The target was uracil phosphoribosyltransferase from Burkholderia pseudomallei: MKQDSRFPNLFILDHPLIQHKLTHMRDKDTSTRTFRELLREITLLMGYEITRNLPITTKRVETPLVEIDAPVIAGKKLAIVPVLRAGVGMSDGLLELIPSARVGHIGVYRADDHRPVEYLVRLPDLEDRIFILCDPMVATGYSAAHAIDVLKRRGVPGERLMFLALVAAPEGVQVFQDAHPDVKLYVASLDSHLDDHAYIVPGLGDAGDRLFGTKN

The starting binder was a 121-residue nanobody: DVQLVESGGGLVQAGGSLRLSCAASGFTGSIIAMYWGRQAPGKGREWVSGIILIIDEIAYASSVKGRFTISRDNAKNTLYLQMNNLKPEDTALYYCARVEASPNGDDKAYWGQGTQVTVSS

The predicted pose of the binder on its target:
């Protein structure tokens, strides 16, 4: 992983396979079907990297030859919390990696006065779970920061929260870091900037439209 | 011209029932969800119930769960709220909302003017 000195809580997953798949997702001619497949695959690879430091305990298991104490993940299972709409496409890849993970959902929009409005909050039991929130894009950063607020208001500390995205703009990363310096943000790429319409440049277009085959 | 028009409100005795309708027209954007909210006099807006189309889920606020049923008729572009066993605290202006995807991930909502529900004791 590499870091940017501007953003202490940002981690860039520079693995060649992640970068290769992201490049094909950026390609404007990539079909909806291929985009969905790549999203699942890249998310699986990114999930593998971000779970490196999960706590370990032992379990007594009987192999065909001998009985041993073998490592297993300690504590409560993971929870995956996609941010609607596009984040749903990332849950399949994470669930392939971690089939026992519980799945929640957060749906939020901004009102005319810029206040966040939550139209869906569905979460598993919070206890000691580690939460992976996900959205392919962190553009302005407000929805990502608010999704973290939803969990924090319910008593989940920042060290049990991670946010996973494909591409982020520096503007959105700054908003996220200012709101949640204690929460790690993992991306495949820190892109150049937001354009005048708040699209990530170079980006990959509208991830929701590309994932679901819609157009605006 | 996008439009959400609520109907079916009125005065009802406690324990009674009402069915609200919300007709949607003019929308061309990618829908994520539709929901009912309410605003009691002197209070803020309260989320009541929603249909989250992208994940095919229905959710209810704890205060109405078991009494209210949300549904949608796709052919008529109409959202419904069946309200049973109404209580005086259900008195509010009820409005529907439609959440649409935004290209930059900052989704937008549209809502109607609402229909008044008054529950007498």
């Amino acid at each position: 992983m590499k870091q940017d000195s501007r953003f202490p809580n940002l981690f860039i997953l520079d693995h060649p396979l992640i970068q290769h798949k992201l490049t094909h997702m950026r390609d404007k001619d990539t079909s909806t079907r291929t985009f969905r497949e790549l999203l699942r695959e890249i998310t699986l690879l990114m999930g593998y990297e971000i779970t490196r430091n999960l706590p370990i305990t032992t379990k007594r298991v009987e192999t065909p030859l001998v009985e041993i104490d073998a490592p297993v993940i300690a504590g409560k299972k993971l929870a995956i919390v996609p941010v609607l709409r596009a984040g749903v496409g990332m849950s399949d890849g994470l669930l392939e990696l971690i089939p026992s993970a519980r799945v929640g959902h957060i749906g939020v929009y901004r009102a005319d006065d810029h206040r966040p409005v939550e139209y869906l909050v569905r979460l598993p039991d919070l206890e000691d779970r580690i939460f992976i929130l996900c959205d392919p894009m962190v553009a302005t950063g407000y929805s990502a920061a608010h999704a973290i607020d939803v969990l924090k208001r319910r008593g989940v500390p920042g060290e049990r929260l991670m946010f996973l995205a494909l591409v982020a703009a520096p503007e959105g990363v700054q908003v996220f870091q200012d709101a949640h310096p204690d929460v790690k943000l993992y991306v495949a790429s820190l892109d150049s900037h937001l354009d005048d319409h708040a699209y990530i440049v170079p980006g990959l277009g509208d991830a929701g439209d590309r994932l679901f085959g819609t157009k605006n | 011209d996008v439009q959400l028009v609520e109907s079916g409100g009125g005065l009802v005795q406690a324990g009674g029932s009402l069915r609200l309708s919300c007709a949607a027209s003019g929308f061309t954007g990618s829908i994520i969800a539709m929901y009912w909210g309410r605003q009691a006099p002197g209070k803020g807006r309260e989320w009541v119930s929603g249909i989250i189309l992208i994940i095919d889920e229905i959710a209810y606020a704890s205060s109405v769960k078991g009494r209210f049923t949300i549904s949608r008729d796709n052919a008529k572009n109409t959202l419904y709220l069946q309200m049973n066993n109404l209580k005086p605290e259900d008195t509010a202006l009820y409005y529907c909302a439609r959440v649409e995807a935004s290209p930059n991930g900052d989704d937008k909502a549209y809502w109607g003017q609402g229909t008044q529900v008054t529950v007498s004791s």

Residues were numbered sequentially along each chain, without an antibody scheme. All structures and binding outcomes were computed predictions, not measurements.

The site combined hydrophobic and charged surfaces. Binder Ala33, Tyr35, Val99 and Ala109 covered target Tyr109 and Tyr119, while binder Ile32 and Ala101 lay against target Arg85. In CDR2, Ile52, Ile54 and Ile55 met a patch including target Leu84, Val88, Leu120 and Phe212, and binder Glu57 paired with target Arg122. CDR3 reached target Thr140, Ala198 and Tyr199. This nanobody served as the first working design.

In step 1, the predicted effect of Ile32 to Glu, Ser102 to Gly and Asn104 to Ser was weaker binding, and the mutations were dropped. Ile32 had rested on target Arg85 and Tyr119, and Asn104 on target Ala198, while Ser102 only grazed target Asp206. The variant could not be placed reliably, so lost hydrophobic contact at position 32 was only one possible cause.

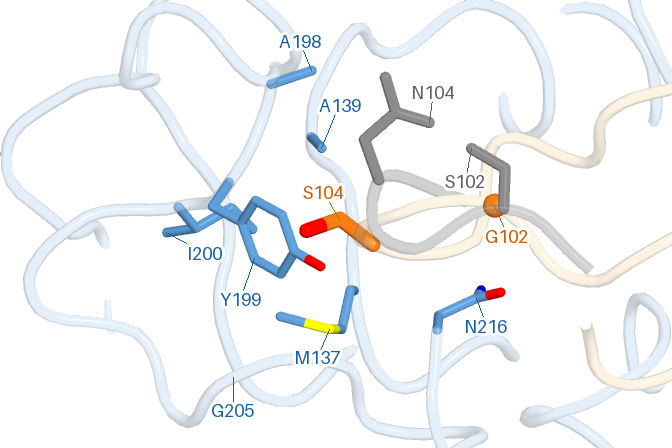
Asn104 to Ser and Ser102 to Gly near target Ala198 and Tyr199, with old side chains gray, new ones orange and target residues blue. The close-ups each come from a single predicted structure, whose polar contacts are dashed; some don't hold up in repeat predictions, and the text doesn't count them.

In step 2, the form with Ser30 to Gln, Ile55 to His and Ser102 to Arg was predicted to perform far worse than the working design and was discarded. No dependable complex emerged. Both serines had been marginal to the interface, whereas Ile55 had sat against target Val88 and His105, where a more polar ring may have fitted poorly.

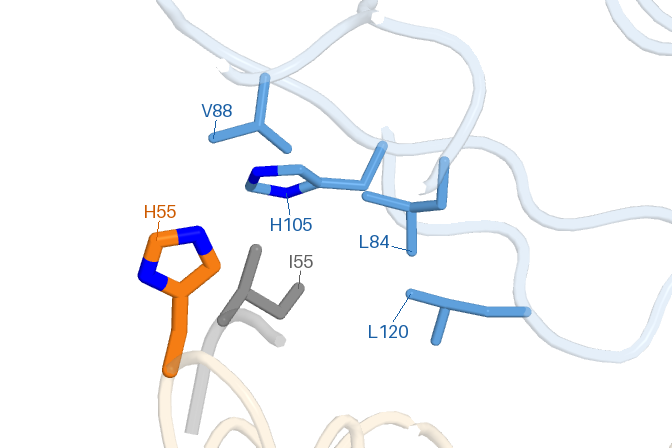
Ile55 to His beside target Leu84, Val88, His105 and Leu120.

In step 3, Ala33 to Leu with Ala101 to Leu was flagged for a large predicted affinity loss and was not kept. The alanines had touched target Tyr119 and Arg85, respectively. Leucine may have been too large for one or both spaces, although the resulting binding geometry was uncertain.

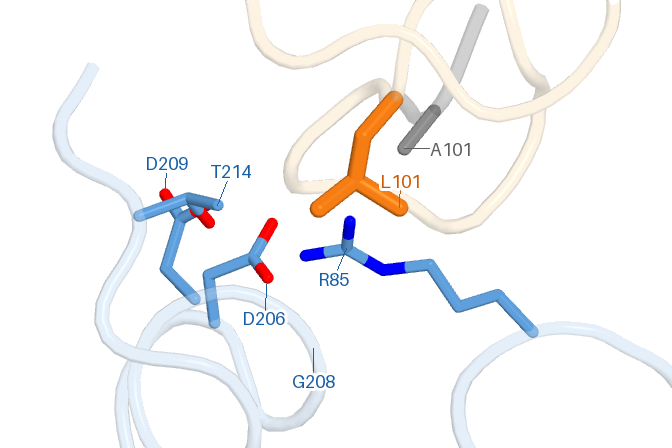
Ala101 to Leu near target Arg85, Asp206 and Asp209.

In step 4, adopting Ile32 to Tyr, Asn104 to Arg and Lys108 to Tyr was expected to loosen the hold on the target, so the working design stood. Tyr32 kept contact with target Arg85 but not Tyr119, Arg104 hydrogen-bonded to the backbone of target His197, and Tyr108 remained peripheral. CDR2 lost contact with target Phe212 and Val88, which may have outweighed new CDR3 hydrogen bonds to target Ser143.

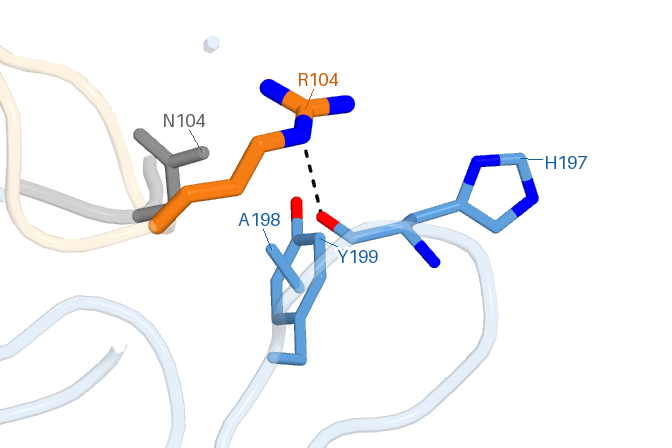
Asn104 to Arg beside target His197, Ala198 and Tyr199.

Carrying Val99 to Ile and Asp106 to Gly in step 5, the binder was predicted to bind worse than the working design and was set aside. Val99 had lain against target Tyr109 and Tyr119, and Asp106 had hydrogen-bonded to target Thr140. Glycine removed that polar side chain, but without a trustworthy structure its effect could not be separated from crowding by isoleucine.

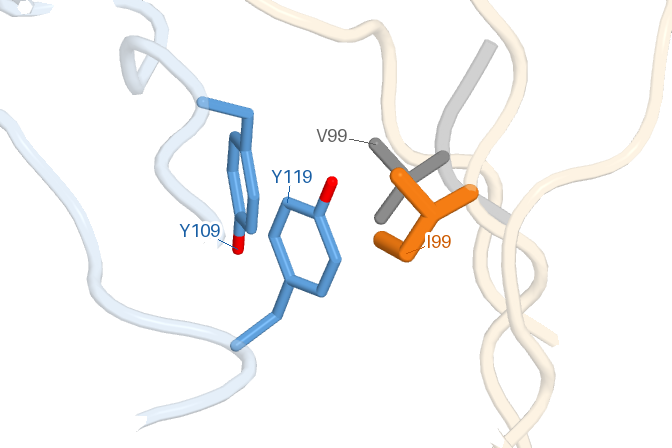
Val99 to Ile beside target Tyr109 and Tyr119.

In step 6, Ala101 to Pro was predicted to favor complex formation and entered the working design. Proline lay against target Arg85, as alanine had. Further along CDR3, Asp106 gained contact with target Arg110, while Asp107 met target Tyr109 and formed a backbone-to-backbone hydrogen bond with target Arg110. Because proline restricts backbone rotation, it plausibly held the loop in a shape suited to these contacts.

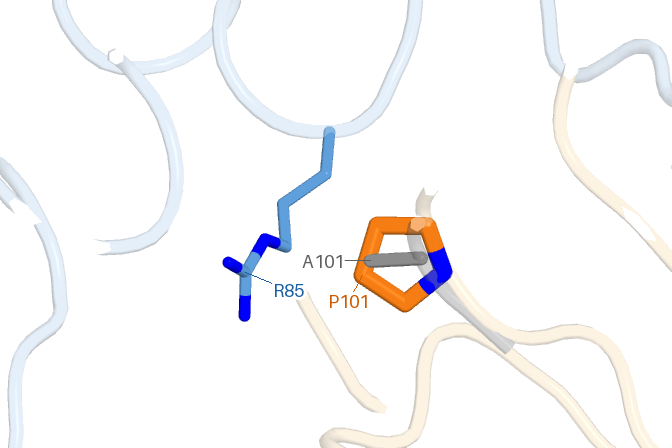
Ala101 to Pro beside target Arg85.

In step 7, the computed effect of Ser30 to Arg, Ile32 to Tyr and Asn104 to Ser was weaker binding, and none was retained. Arg30 formed a salt bridge with target Asp209, Tyr32 hydrogen-bonded to target Tyr119, and the Ser104 backbone bonded to target Thr140. However, binder Ile54 lost its packing with target Leu84, as did binder Asp107 with target Tyr109. These mixed changes did not clearly explain the decline.

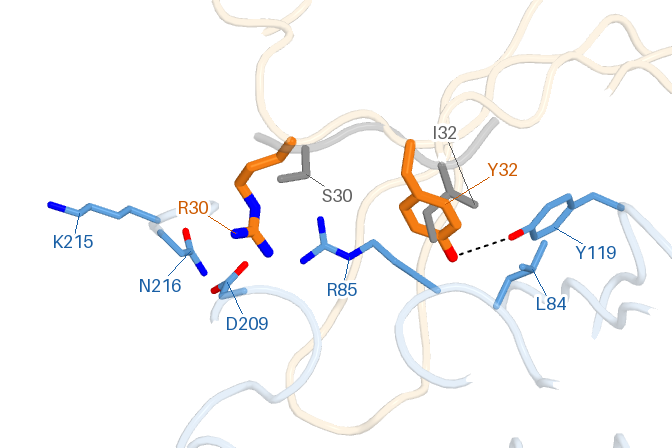
Ser30 to Arg and Ile32 to Tyr near target Arg85, Tyr119, Asp209 and Asn216.

In step 8, the form with Val99 to Tyr, Pro101 to Asp and Ala109 to Glu performed far worse than the working design in the prediction and was rejected. The original residues had offered compact nonpolar surfaces to target Tyr109, Tyr119 and Arg85. No reliable placement was found; added bulk, two negative charges and loss of the proline could each have contributed.

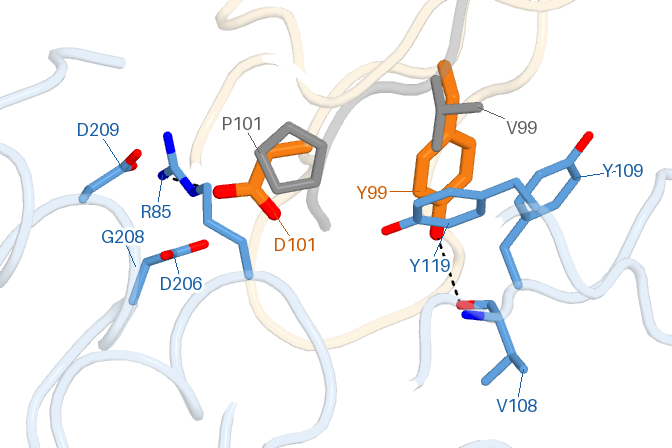
Pro101 to Asp and Val99 to Tyr near target Arg85, Tyr109, Tyr119 and Asp206.

In step 9, Ala33 to Trp was flagged for a large loss of predicted affinity, and alanine stayed. Its methyl group had fitted against target Tyr119, whereas the tryptophan variant had no well-defined binding mode. Together with the leucine in step 3, this single mutation suggested that position 33 had little spare room.

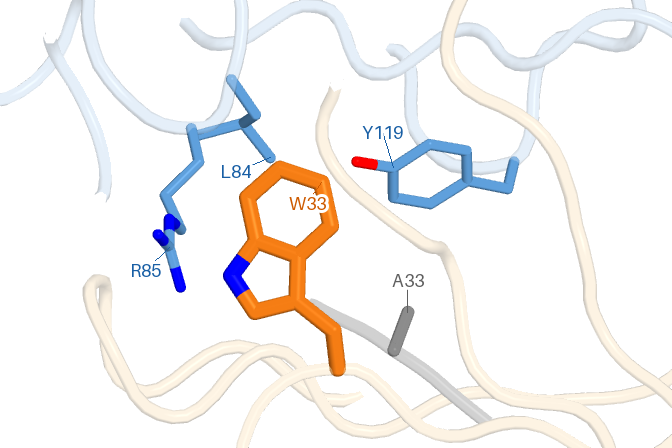
Ala33 to Trp near target Leu84, Arg85 and Tyr119.

In step 10, adopting Tyr35 to Leu, Asn104 to Gly and Lys108 to Arg was expected to tighten the hold on the target, and all three were carried forward. Leu35 gave up a hydrogen bond to target Tyr109 but stayed against both target tyrosines. Gly104 exchanged side-chain packing for backbone hydrogen bonds with target Thr140, perhaps because a smaller residue let the loop approach. Arg108 made only glancing contact. Elsewhere, binder Trp47 reached target Tyr119 as binder Ile32 left it, and the binder's Ile58 backbone bonded to target Arg122. No one mutation could be credited.

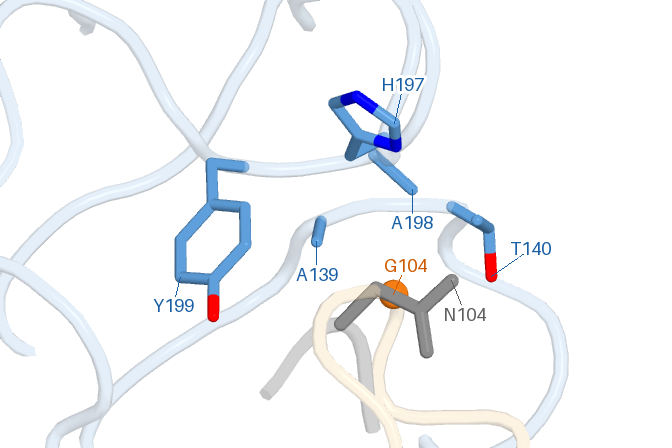
Asn104 to Gly near target Ala139, Thr140 and Ala198.

Carrying Ile32 to Met in step 11, the binder was predicted to bind about as well as the working design, which kept isoleucine. Methionine preserved contact with target Arg85 and added target Leu84, while binder Arg108 engaged target Arg110 and Ala111. Packing was lost at target Thr140, Phe212 and Thr214, so gains and losses may have cancelled.

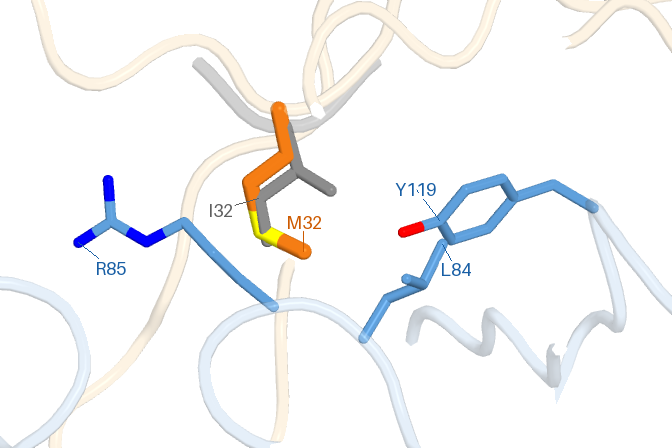
Ile32 to Met near target Leu84, Arg85 and Tyr119.

In step 12, Ile55 to Asn with Asp106 to His was predicted to strongly disfavor complex formation and was dropped. Ile55 had nestled against target Leu84, Val88 and His105, but asparagine only brushed the histidine. His106 lost the aspartate's salt bridge to target Arg110 and hydrogen bond to target Thr140. Binder Glu57 also lost its bridge to target Arg122. Disrupting hydrophobic and charged anchors together probably explained the size of the decline.

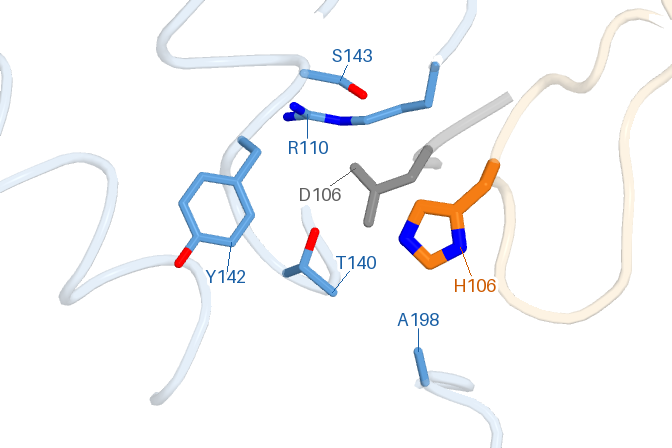
Asp106 to His near target Arg110, Thr140 and Tyr142.

In step 13, the predicted effect of Ile31 to Val, Leu53 to Trp and Gly104 to Asn was weaker binding, leaving the working design unchanged. Positions 31 and 53 had no stable target contact before or after. Asn104 reached target His197, Ala198 and Tyr199 but lacked the backbone bonds to target Thr140. That exchange was a plausible cause, although indirect effects of the other mutations remained possible.

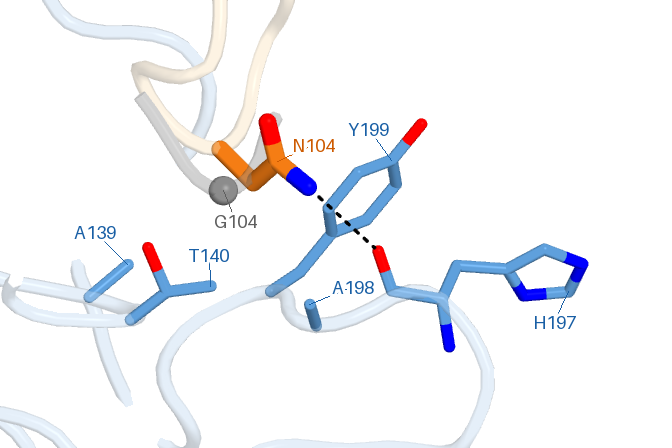
Gly104 to Asn near target Thr140, His197, Ala198 and Tyr199.

In step 14, the form with Leu35 to Met and Gly105 to Arg was computed to perform worse than the working design and was not retained. Met35 touched target Tyr109 but no longer Tyr119. Arg105 kept the backbone bond to target Ser143, reached target Leu84 and Met137, and formed a salt bridge with target Asp135. The lost aromatic contact, or the cost of removing water from arginine, may have outweighed these additions.

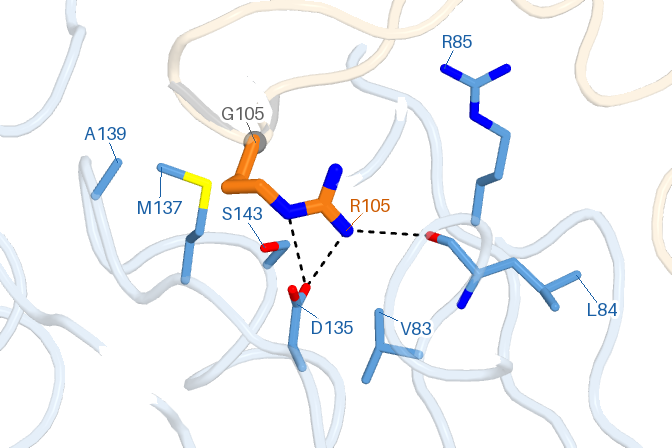
Gly105 to Arg near target Leu84, Asp135, Met137 and Ser143.

In step 15, Pro103 to Trp was flagged for a predicted affinity loss, and proline stayed. Proline had rested on target Tyr199. Tryptophan also spread across target Met137, Ala198, Ile200, Gly205 and Asp206, while binder Asp106 lost packing with target Thr140. The broader contact did not explain the result, which may have reflected the loss of proline's restraint on the loop.

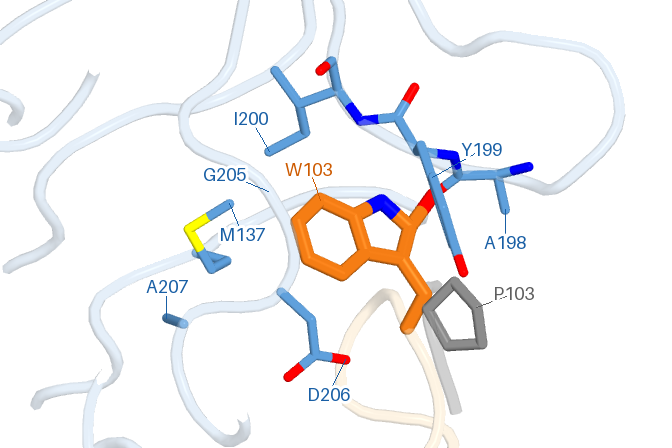
Pro103 to Trp near target Met137, Ala198, Tyr199 and Asp206.

In step 16, adopting Ser30 to Arg and Gly104 to Ser was expected to strengthen the hold on the target, and both joined the working design. Ser30 had touched target Thr214. Arg30 added salt bridges to target Asp206 and Asp209, contact with target Lys215 and a hydrogen bond to target Asn216, despite lying near the positive target Arg85. Ser104 preserved the backbone bonds to target Thr140. The contacts pointed to arginine, but it was never tested alone, and both residues had appeared in the unfavorable step 7, alongside Tyr32 in an earlier background.

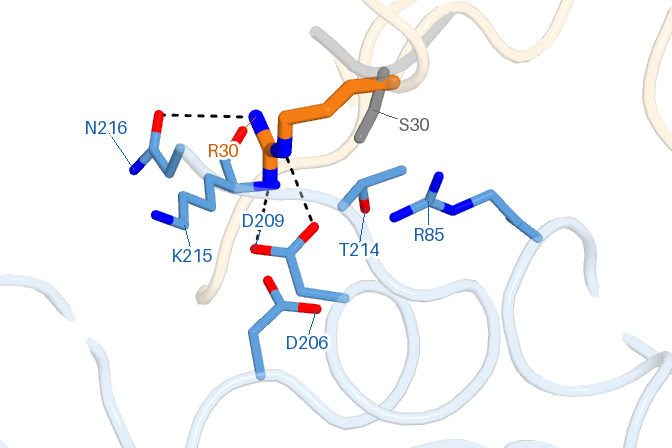
Ser30 to Arg near target Arg85, Asp206, Asp209 and Asn216.

Carrying Arg30 to Ser, Pro101 to Ala and Asp106 to Gly in step 17, the binder was predicted to bind far worse than the working design and was discarded. Ser30 hydrogen-bonded to target Thr214 but lost the bridges to both target aspartates. Gly106 made a backbone bond to target Ser143 but lost the links to target Arg110, Thr140 and Tyr142. Position 101 only grazed target Arg85 in either form. Lost charge pairing and a looser CDR3 probably both contributed.

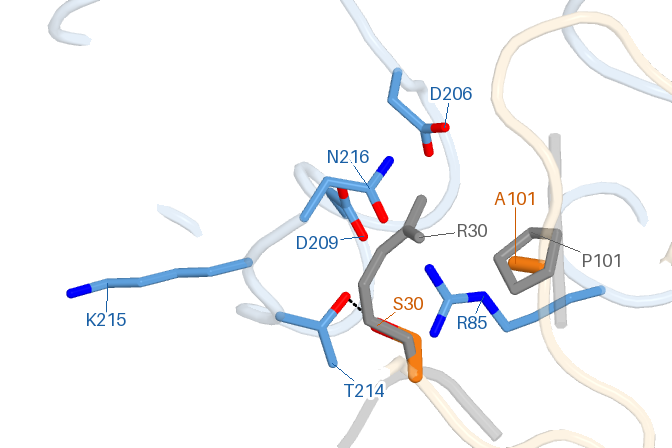
Arg30 to Ser and Pro101 to Ala near target Arg85, Asp206, Asp209 and Thr214.

The best design overall was the one from step 16: DVQLVESGGGLVQAGGSLRLSCAASGFTGRIIAMLWGRQAPGKGREWVSGIILIIDEIAYASSVKGRFTISRDNAKNTLYLQMNNLKPEDTALYYCARVEPSPSGDDRAYWGQGTQVTVSS

It differed from the start by Ser30 to Arg, Tyr35 to Leu, Ala101 to Pro, Asn104 to Ser and Lys108 to Arg. Its predicted binding was far better than that of the starting nanobody, and its interface was modelled with confidence.

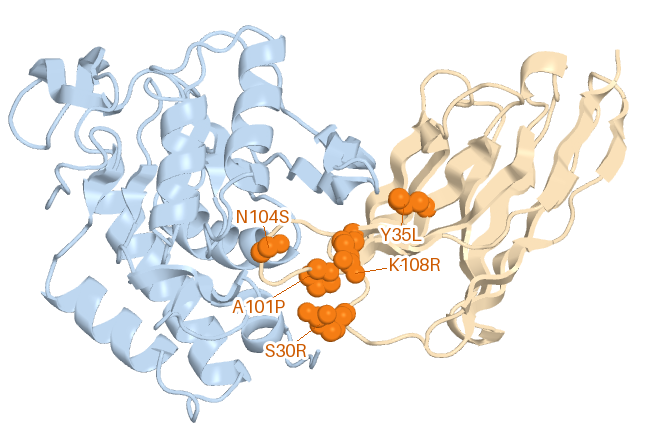
The whole final complex, with the target pale blue, the binder pale orange and side chains that differ from the start as orange spheres.

Overall, the predictions favored a compact hydrophobic center, with binder Ala33, Leu35, Trp47, Val99 and Ala109 around target Tyr109 and Tyr119, and the CDR2 isoleucines over the patch around target Leu84. Binder position 32 accepted Ile or Met against target Arg85. Around this center, the favored design paired binder Arg30 with target Asp206 and Asp209, binder Glu57 with target Arg122, and binder Asp106 with target Arg110. In CDR3, the predictions preferred prolines at 101 and 103, each supported by a single mutation, and a small residue at 104 whose backbone could bond to target Thr140.

The predictions disfavored bulk at binder positions 33 and 103. On the less direct evidence of combined mutations, they also disfavored Tyr or Glu at 32, polar residues at 55, larger residues at 99 or 105, and removal of Asp106. Additional contacts from a larger side chain did not by themselves ensure stronger predicted binding.